The starting design is a nanobody that sits against the helices of a four-helix bundle copper-binding protein from Subtercola vilae. All structures and binding effects described here come from computation, not measurement.

Target sequence, possibly one domain of the protein: MNVESLLSIVLSVEIVNAREALWAQLSECIDACAIASEAATDCADECVRFDCDAGSRSVFLLTLDCMAICDAVATSLQHFTGAYPDVTRAIVTGCRSVVETCVWAGLNAHRPGAGHLFWIASCARVERACSKLLQALDTRFEST

Starting nanobody, numbered sequentially along the chain: EVQLVESGGGLVQAGGSLRLSCVASGITIADLLLAWYRQPPGNERDWVATIYKSLISYADSVKGRFTVSRDNAKNTLYLQMNSLEPEDTATYYCWDDEESIWGQGTLVTVSS

Structure prediction before any mutation:
């Protein structure tokens, strides 16, 4: 067995341990992001169909950002290995910032409809999931 | 198991005040997005107010008259309703985002 094969085995064991240690936080964040992305799509479609007013148009643009970041985070976390925790931290931090803005803007919109509230609530769930995952990442992978 | 129980409804004259409570059990509400809805007789459920952390939002029809708050120690959401009008007559419901459940409602009747 050569050094390259030994390094591959060691890296594989470390990857499995990191993912298992964070399984609950990763799974919740993936699920929350998938739900929020779908809710954002439904919210955006509703706005296009009903020609929303000016307050709702600014929220519409945020639904596009929500879809993009939540899809990216869900994909990234499905491939999480623990090898590059700073990359994971950066993406999850960005997602938390976007969905926090979505919650704020959605709650301050002129008239949040039933579909808007579900999307806003899904963003709040993503924010909570991102915060818990970041906390767990900080605990397991101490920053230098 | 997980329940939301609304209370504090009743009959009040126009211009009066009521304070509604929503006591949660089986979940902790501190970090949840919470909302009040109301259903006027013969109509659909209407959104009234939402609270998430320090962020609070109200329907235009209730701004300045209603105040939402919560007490995390009592696991309770409140709706203070002032300057009540007959149009505020409805069954009031609370809602949480984690379980996506409704309480049983509390009836508010505002007489002229």
């Amino acid at each position: 067995m050569n050094v390259e094969s030994l390094l591959s085995i060691v890296l594989s064991v470390e990857i499995v341990n990191a993912r298992e240690a964070l399984w609950a936080q990763l799974s919740e964040c993936i699920d929350a992001c998938a739900i929020a992305s779908e809710a954002a799509t439904d919210c955006a479609d509703e706005c296009v169909r009903f020609d929303c007013d000016a307050g709702s148009r600014s929220v519409f643009l945020l639904t596009l950002d929500c879809m993009a970041i939540c899809d990216a985070v869900a994909t990234s976390l499905q491939h999480f290995t623990g090898a590059y925790p700073d990359v994971t931290r950066a993406i999850v931090t960005g997602c938390r910032s976007v969905v926090e803005t979505c919650v704020w803007a959605g709650l301050n919109a002129h008239r949040p409809g039933a579909g808007h509230l579900f999307w806003i609530a899904s963003c709040a769930r993503v924010e909570r999931a991102c915060s818990k995952l970041l906390q767990a990442l900080d605990t397991r992978f101490e920053s230098t | 198991e997980v329940q939301l129980v609304e209370s504090g409804g009743g009959l009040v004259q126009a211009g009066g005040s009521l304070r509604l409570s929503c006591v949660a059990s089986g979940i902790t509400i501190a970090d949840l997005l919470l909302a009040w809805y109301r259903q006027p007789p013969g109509n659909e459920r209407d959104w009234v107010a939402t609270i998430y952390k320090s962020l609070i939002s109200y329907a235009d029809s209730v701004k300045g008259r209603f105040t939402v708050s919560r007490d995390n120690a009592k696991n309770t959401l409140y709706l203070q309703m002032n300057s009540l009008e007959p149009e505020d007559t409805a069954t009031y419901y609370c809602w949480d985002d984690e379980e996506s459940i409704w309480g049983q409602g509390t009836l508010v009747t505002v007489s002229s």

In CDR1, the binder's L33 lies on target I120, A121 and A124, while L32 and the backbone of D31 meet target R128. In CDR2, T50, L55 and S57 gather around target L107, Y52 covers target V103 and A124, and both Y52 and K53 make polar contacts with target E127. CDR3 places W95 and D97 against target A121, with D97 also forming a salt bridge to R128. Framework W47 rests on target P112 and L117.

Every replacement is in the binder, and each variant is compared with its parent, the best design up to that point.

## Variant 1: L32R+L55Y

Per the model, L32R+L55Y probably lowers affinity sharply. No reliable pose emerges. In the parent, L32 lies against target R128, so an arginine here may bring like charges together. The tyrosine adds bulk beside target W104 and L107, and the two effects cannot be separated.

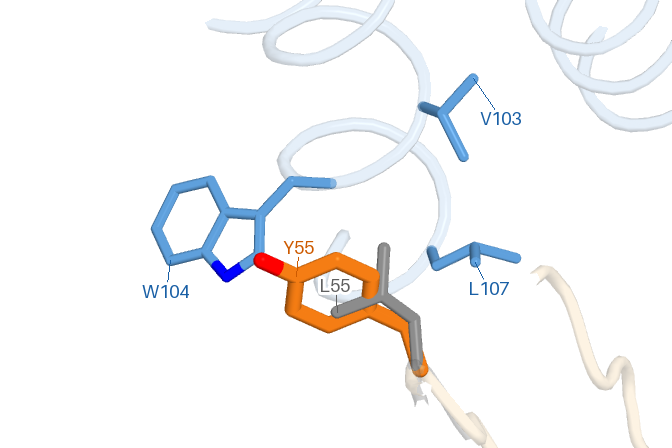
L55Y is overlaid on the parent's pose near target V103, W104 and L107, with the old side chain gray, the new one orange and target residues blue. In every panel, a dashed line is a polar contact in that particular model; a bond that most other predictions lack is treated as absent in the text.

## Variant 2: T50I+Y52F

Within CDR2, the T50I+Y52F change increases predicted affinity. I50 keeps the contact with target L107. F52 still covers target V103 and A124 but rests against E127 without the hydrogen bond. Binder K53 gains a salt bridge to target E100, and L33 loses touch with A121. Greasier packing or the new ion pair may explain the gain. This variant becomes the parent.

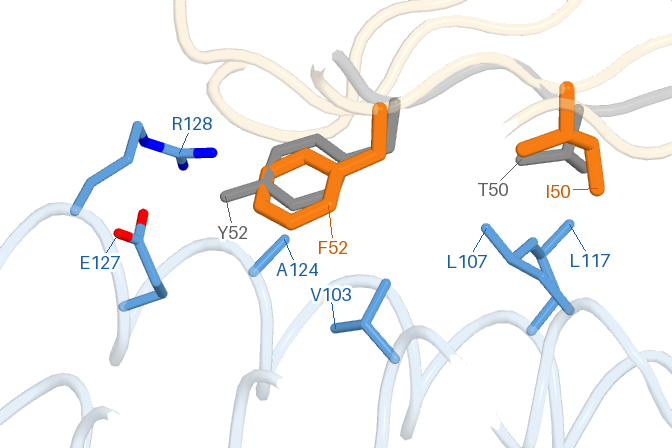
Y52F and T50I are shown with target V103, L107, L117, A124, E127 and R128.

## Variant 3: L33S+I50V+F52L+D97G

Predicted binding for L33S+I50V+F52L+D97G is far weaker than for the parent. The complex cannot be placed with confidence. All four side chains shrink, which plausibly thins the cover over target I120, A124, L107 and V103, and glycine cannot keep the salt bridge to R128.

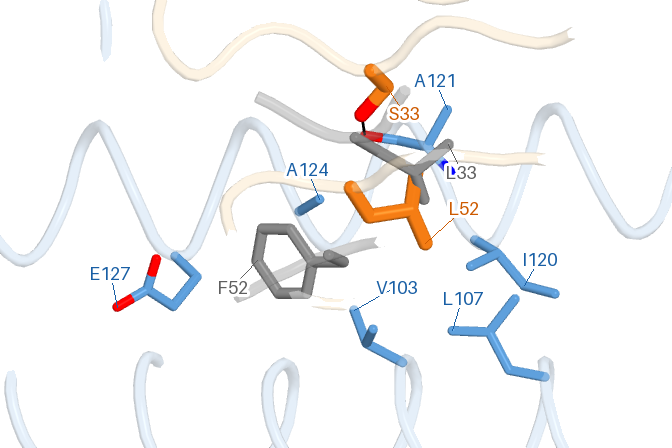
F52L and L33S are shown with target V103, L107, I120, A121, A124 and E127.

## Variant 4: L33I+L55Y

By the model's account, L33I+L55Y probably costs a great deal of affinity. The pose becomes uncertain. Isoleucine is as hydrophobic as leucine but branches nearer the backbone, and may fit target I120 and A124 less well. Since Y55 also featured in variant 1, it remains a suspect too.

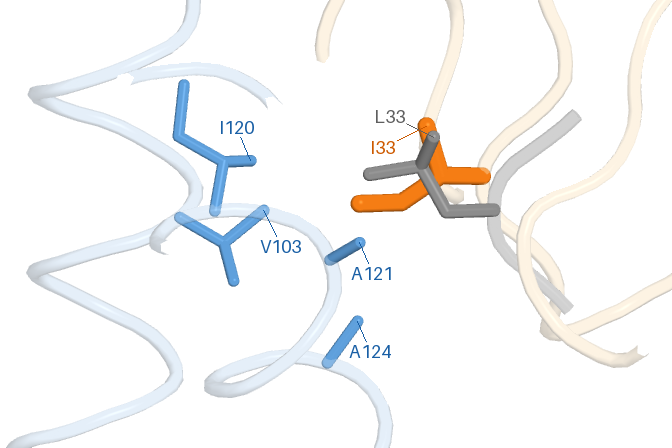
L33I is shown with target V103, I120, A121 and A124.

## Variant 5: A30E+S54T

The A30E+S54T change leaves predicted affinity about where it was. Neither position, one in CDR1 and one in CDR2, makes lasting contact with the target before or after, which probably explains the tolerance. The parent is kept.

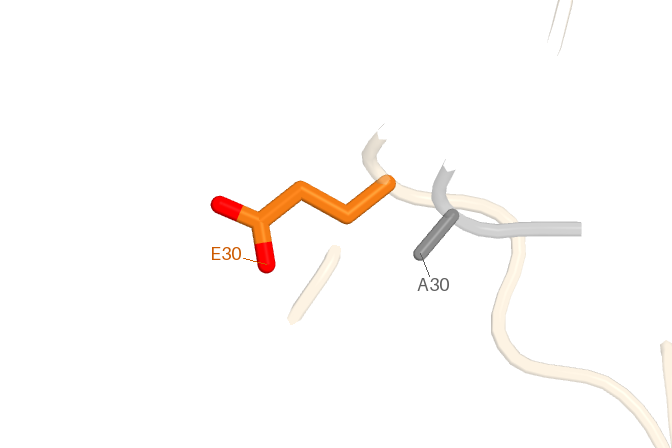
A30E is shown, with no target residue close enough to draw.

## Variant 6: F52E+W95L

Computed binding strength for F52E+W95L falls far below the parent's. No dependable pose is found. Glutamate replaces the ring that covered target V103 and A124, putting a negative charge near E127, while leucine offers A121 less surface than tryptophan did. Either could undermine the interface.

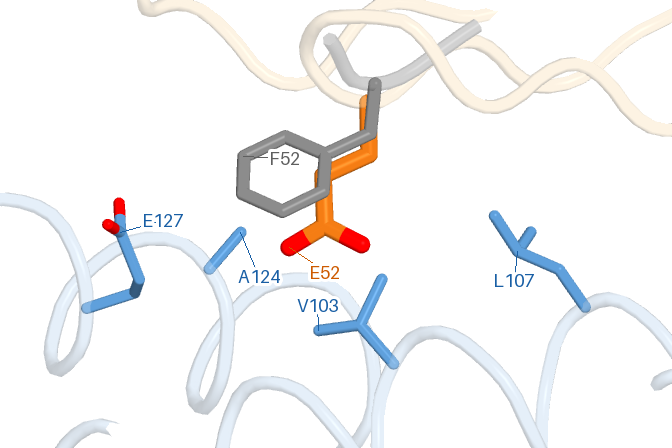
F52E is overlaid on the parent's pose beside target V103, L107, A124 and E127.

## Variant 7: L32S+L55Y

Per the model, L32S+L55Y probably makes little difference to affinity. S32 only grazes target R128, and binder E98 now lies against that arginine. Y55 keeps target W104, gives up L107 and hydrogen-bonds to E100. Tyrosine can therefore be accommodated here, which suggests that R32 and I33 contributed to the losses in variants 1 and 4. The parent stays.

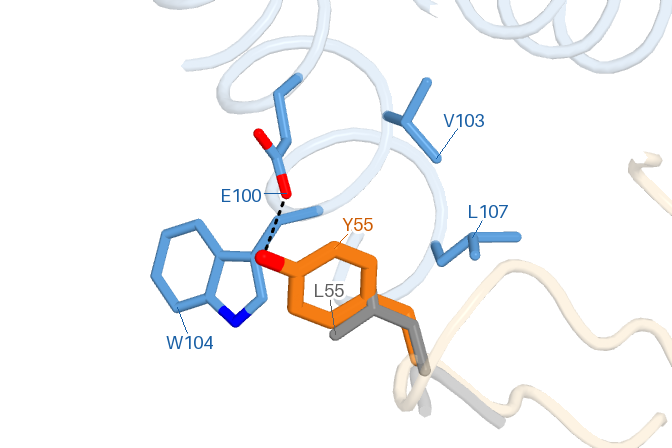
L55Y is shown with target E100, V103, W104 and L107.

## Variant 8: L33H+S57L

The L33H+S57L change greatly decreases the binder's expected affinity. The model settles on no clear pose. Histidine brings a polar ring to target I120 and A124. Leucine removes the hydroxyl of S57, which hydrogen-bonded to the backbone of target L107, and may also crowd that residue.

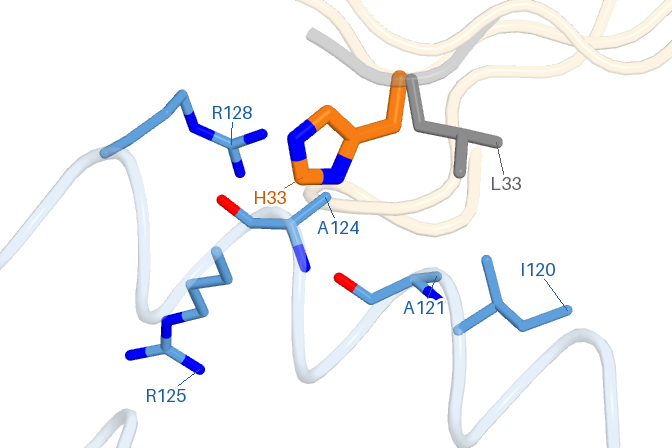
L33H is overlaid on the parent's pose near target I120, A121, A124, R125 and R128.

## Variant 9: L55V+I56T

Binding for L55V+I56T seems stronger in the model than for the parent. V55 touches target W104 and L107 just as leucine did, and position 56 stays clear of the target. The contacts do not explain the gain, though the shorter valine may sit more comfortably. Both replacements are carried forward.

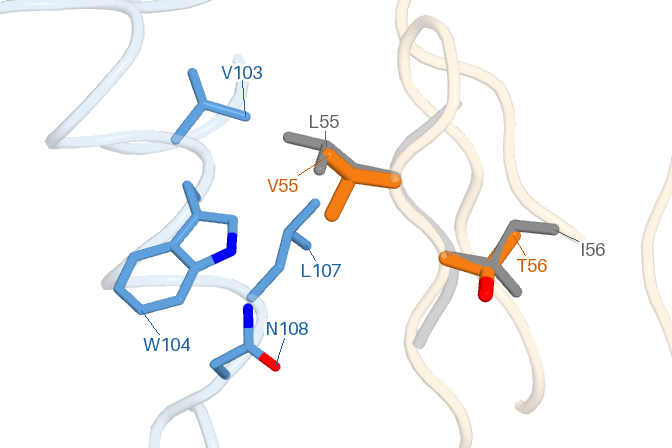
L55V and I56T are shown with target V103, W104, L107 and N108.

## Variant 10: I50T+S57G

According to the model, I50T+S57G probably boosts affinity. The restored T50 still meets target L107, while G57 loses the hydrogen bond and only brushes it. Binder L33 and W95 both come into contact with target A121. Less bulk around L107 may let the nanobody settle closer, although neither replacement is tested alone. This becomes the parent.

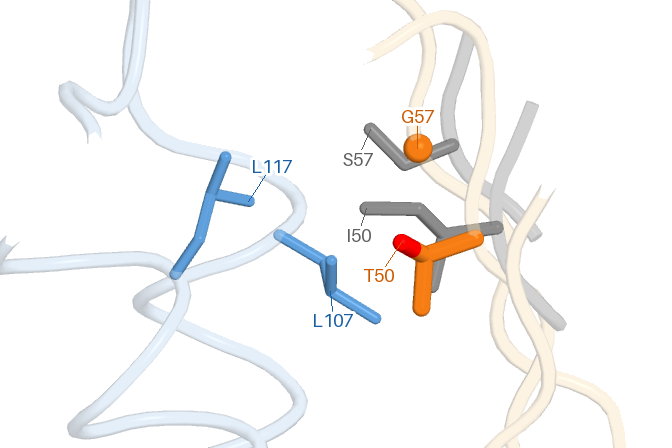
I50T and S57G are shown with target L107 and L117.

## Variant 11: W95M+E98D

Within CDR3, the W95M+E98D change decreases predicted affinity. M95 fails to hold the contact that tryptophan made with target A121, and D98 loses glutamate's faint touch on R128. Both smaller side chains appear to fall short of the target.

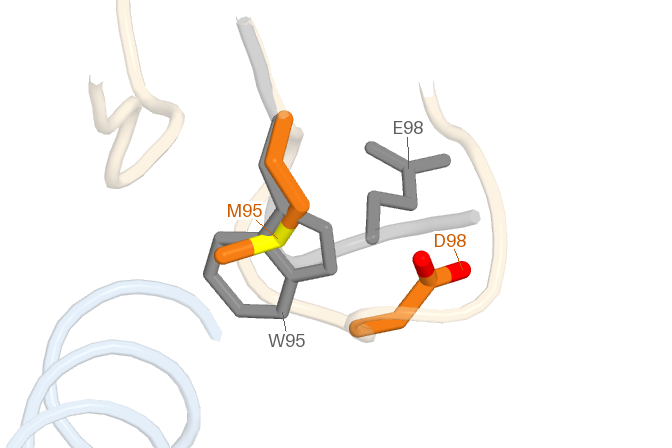
E98D and W95M are shown with the parent laid onto the new pose and no target residue close enough to draw.

## Variant 12: L32S+F52Y+D97E+S100D

Modelled binding strength for L32S+F52Y+D97E+S100D is higher than for the parent. Y52 keeps target V103 and A124 covered and hydrogen-bonds to both E127 and the A124 backbone. The longer E97 retains the salt bridge to target R128 while reaching A121, which binder L33 lets go. S32 largely withdraws from R128 as binder E98 settles against it, and binder D100 makes no lasting contact.

As in variant 7, the small serine may leave room for E98. The gain belongs to the set, and all four replacements pass into the new parent.

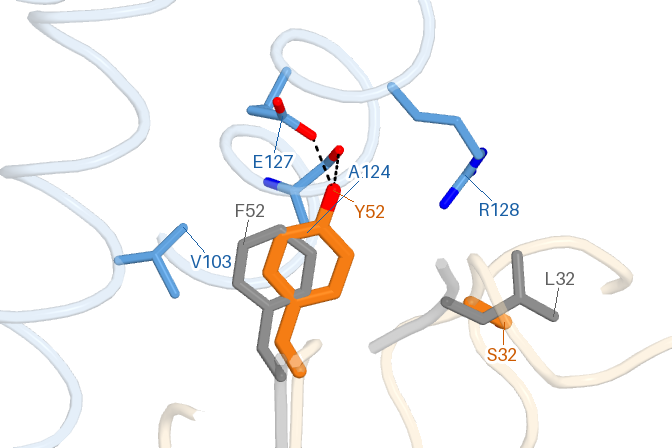
F52Y and L32S are shown with target V103, A124, E127 and R128.

## Variant 13: L33K+Y58R

Per the model, L33K+Y58R probably lowers affinity a great deal. No trustworthy pose remains. Lysine puts a charge on the nonpolar patch of target I120 and A124, where burial would be costly. Y58 only skimmed target L107, so position 33 is the likelier cause.

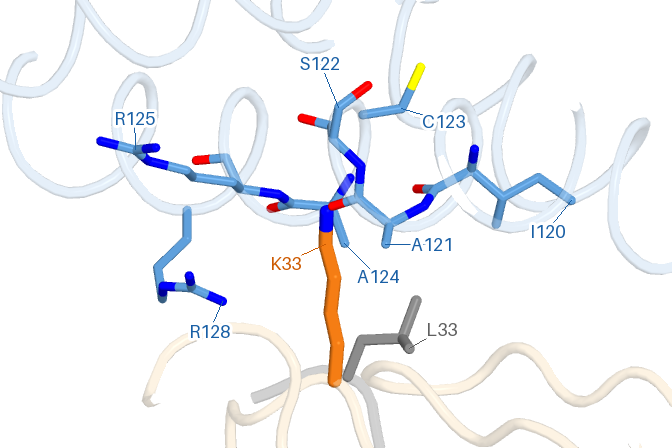
L33K is overlaid on the parent's pose near target I120, A121, A124, R125 and R128.

## Variant 14: G57A+E98D

The G57A+E98D change sharply reduces the binder's computed affinity. Its placement is no longer clear. In the parent, E98 both lies against target R128 and forms a salt bridge with it, a reach that aspartate may lack. Alanine adds a methyl group near target L107 and restricts the loop's backbone.

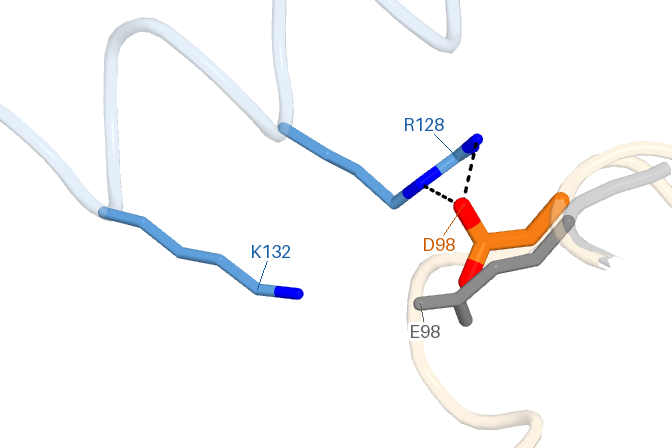
E98D is shown with target R128 and K132.

## Variant 15: S32N+S54T+V55L+E97D

Binding for S32N+S54T+V55L+E97D is predicted to be much weaker than for the parent. L55 keeps target W104 but loses L107, and D97 keeps its salt bridge but loses A121. N32 merely grazes target R128, and T54 stays off the target. Binder D31 loses its backbone hydrogen bond to R128 and E98 its packing there, suggesting a general loosening around the arginine.

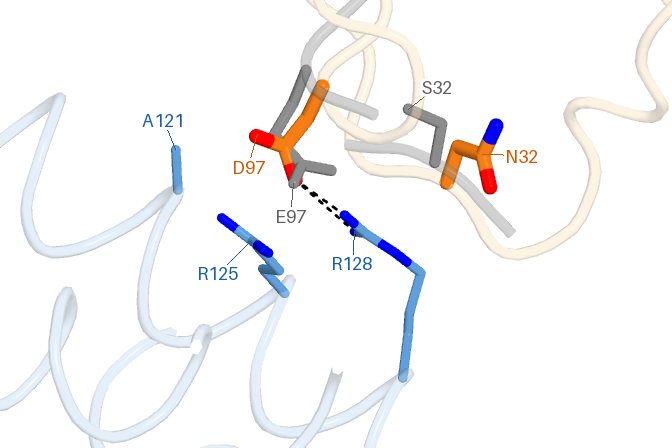
E97D and S32N are shown with target A121, R125 and R128.

## Variant 16: G57E+E98D

In the model, G57E+E98D probably weakens binding severely. The pose is again unresolved. Glutamate adds bulk and charge beside the hydrophobic target L107, while the shorter D98 may miss R128. As in variant 14, the two costs cannot be told apart.

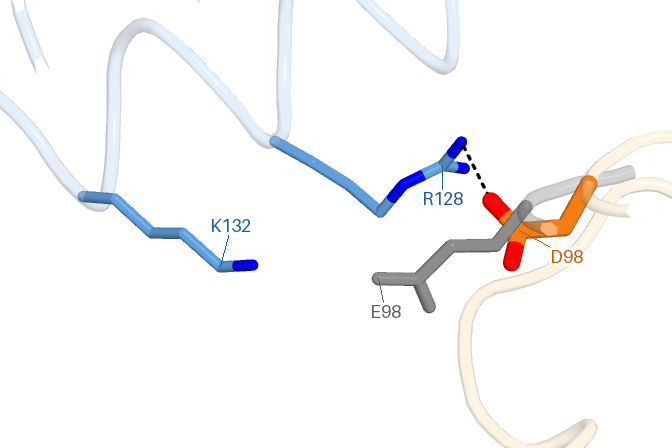
E98D is shown beside target R128 and K132.

## Variant 17: V55L+E97D

The V55L+E97D change decreases expected affinity. L55 keeps target W104 but trades L107 for V103. D97 holds R128 without reaching A121, and R128 loses both its hydrogen bond to binder D31 and its salt bridge to E98.

The decline is milder than in variant 15, so S32N and S54T apparently added harm there. N32 is the likelier source, since T54 was tolerated in variant 5.

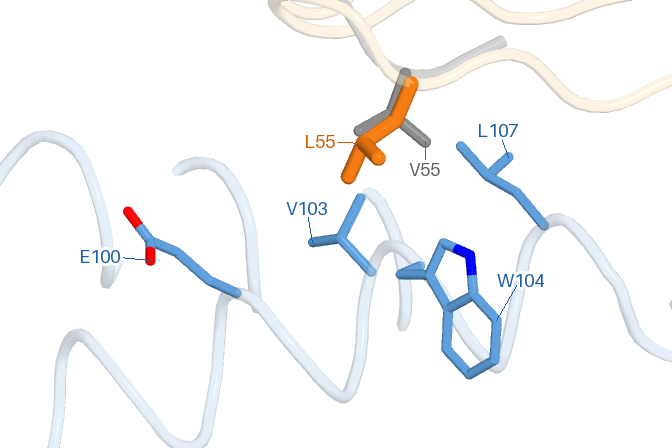
V55L is shown with target E100, V103, W104 and L107.

## Variant 18: S32E+G57F

Predicted binding strength for S32E+G57F is far lower than for the parent. The model finds no convincing pose. Phenylalanine may be too large for the space by target L107. E32 could in principle pair with target R128, but might instead crowd or repel the binder's own acidic residues there.

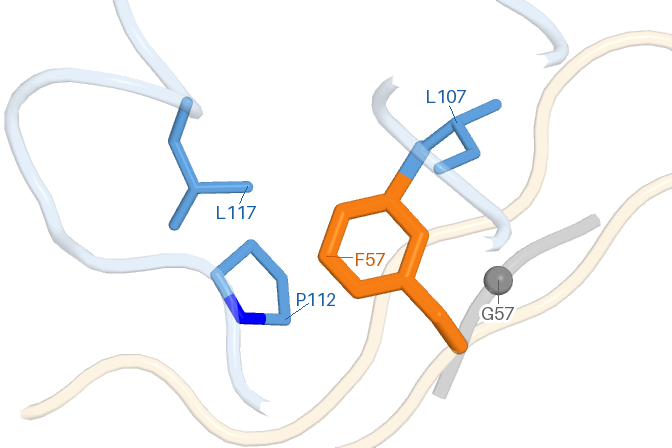
G57F is shown with target L107, P112 and L117.

## The resulting design

The best design overall is variant 12, which differs from the start by L32S+L55V+I56T+S57G+D97E+S100D. It is predicted to bind far better than the starting nanobody, with a confidently modelled interface.

Final sequence: EVQLVESGGGLVQAGGSLRLSCVASGITIADSLLAWYRQPPGNERDWVATIYKSVTGYADSVKGRFTVSRDNAKNTLYLQMNSLEPEDTATYYCWDEEEDIWGQGTLVTVSS

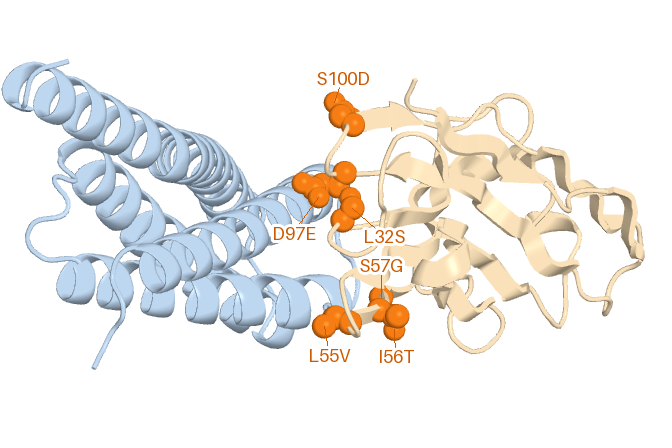
The final complex is shown with the target pale blue, the binder pale orange and side chains that differ from the start as orange spheres.

The predictions favor a closely fitted hydrophobic core. Binder L33 covers target I120 and A124, W95 covers A121, and W47, never varied, rests on P112 and L117. Position 52 suits an aromatic ring over target V103 and A124. Phenylalanine serves, while tyrosine also hydrogen-bonds to E127, the salt-bridge partner of binder K53.

Around target W104 and L107, the preference is for compact residues: T50, V55 and G57. At target R128 it is for long acidic side chains, E97 and E98, supported by the backbone of D31 and a small serine at 32. Binder positions 30, 54, 56 and 100 make no steady contact.

The predictions argue against replacing L33, even with isoleucine, against bulk at 57, and against giving up the rings at 52 and 95. They also disfavor charge at 32 and shortening either glutamate to aspartate. Because these replacements were always made in combination, each preference is an inference from the pattern across variants.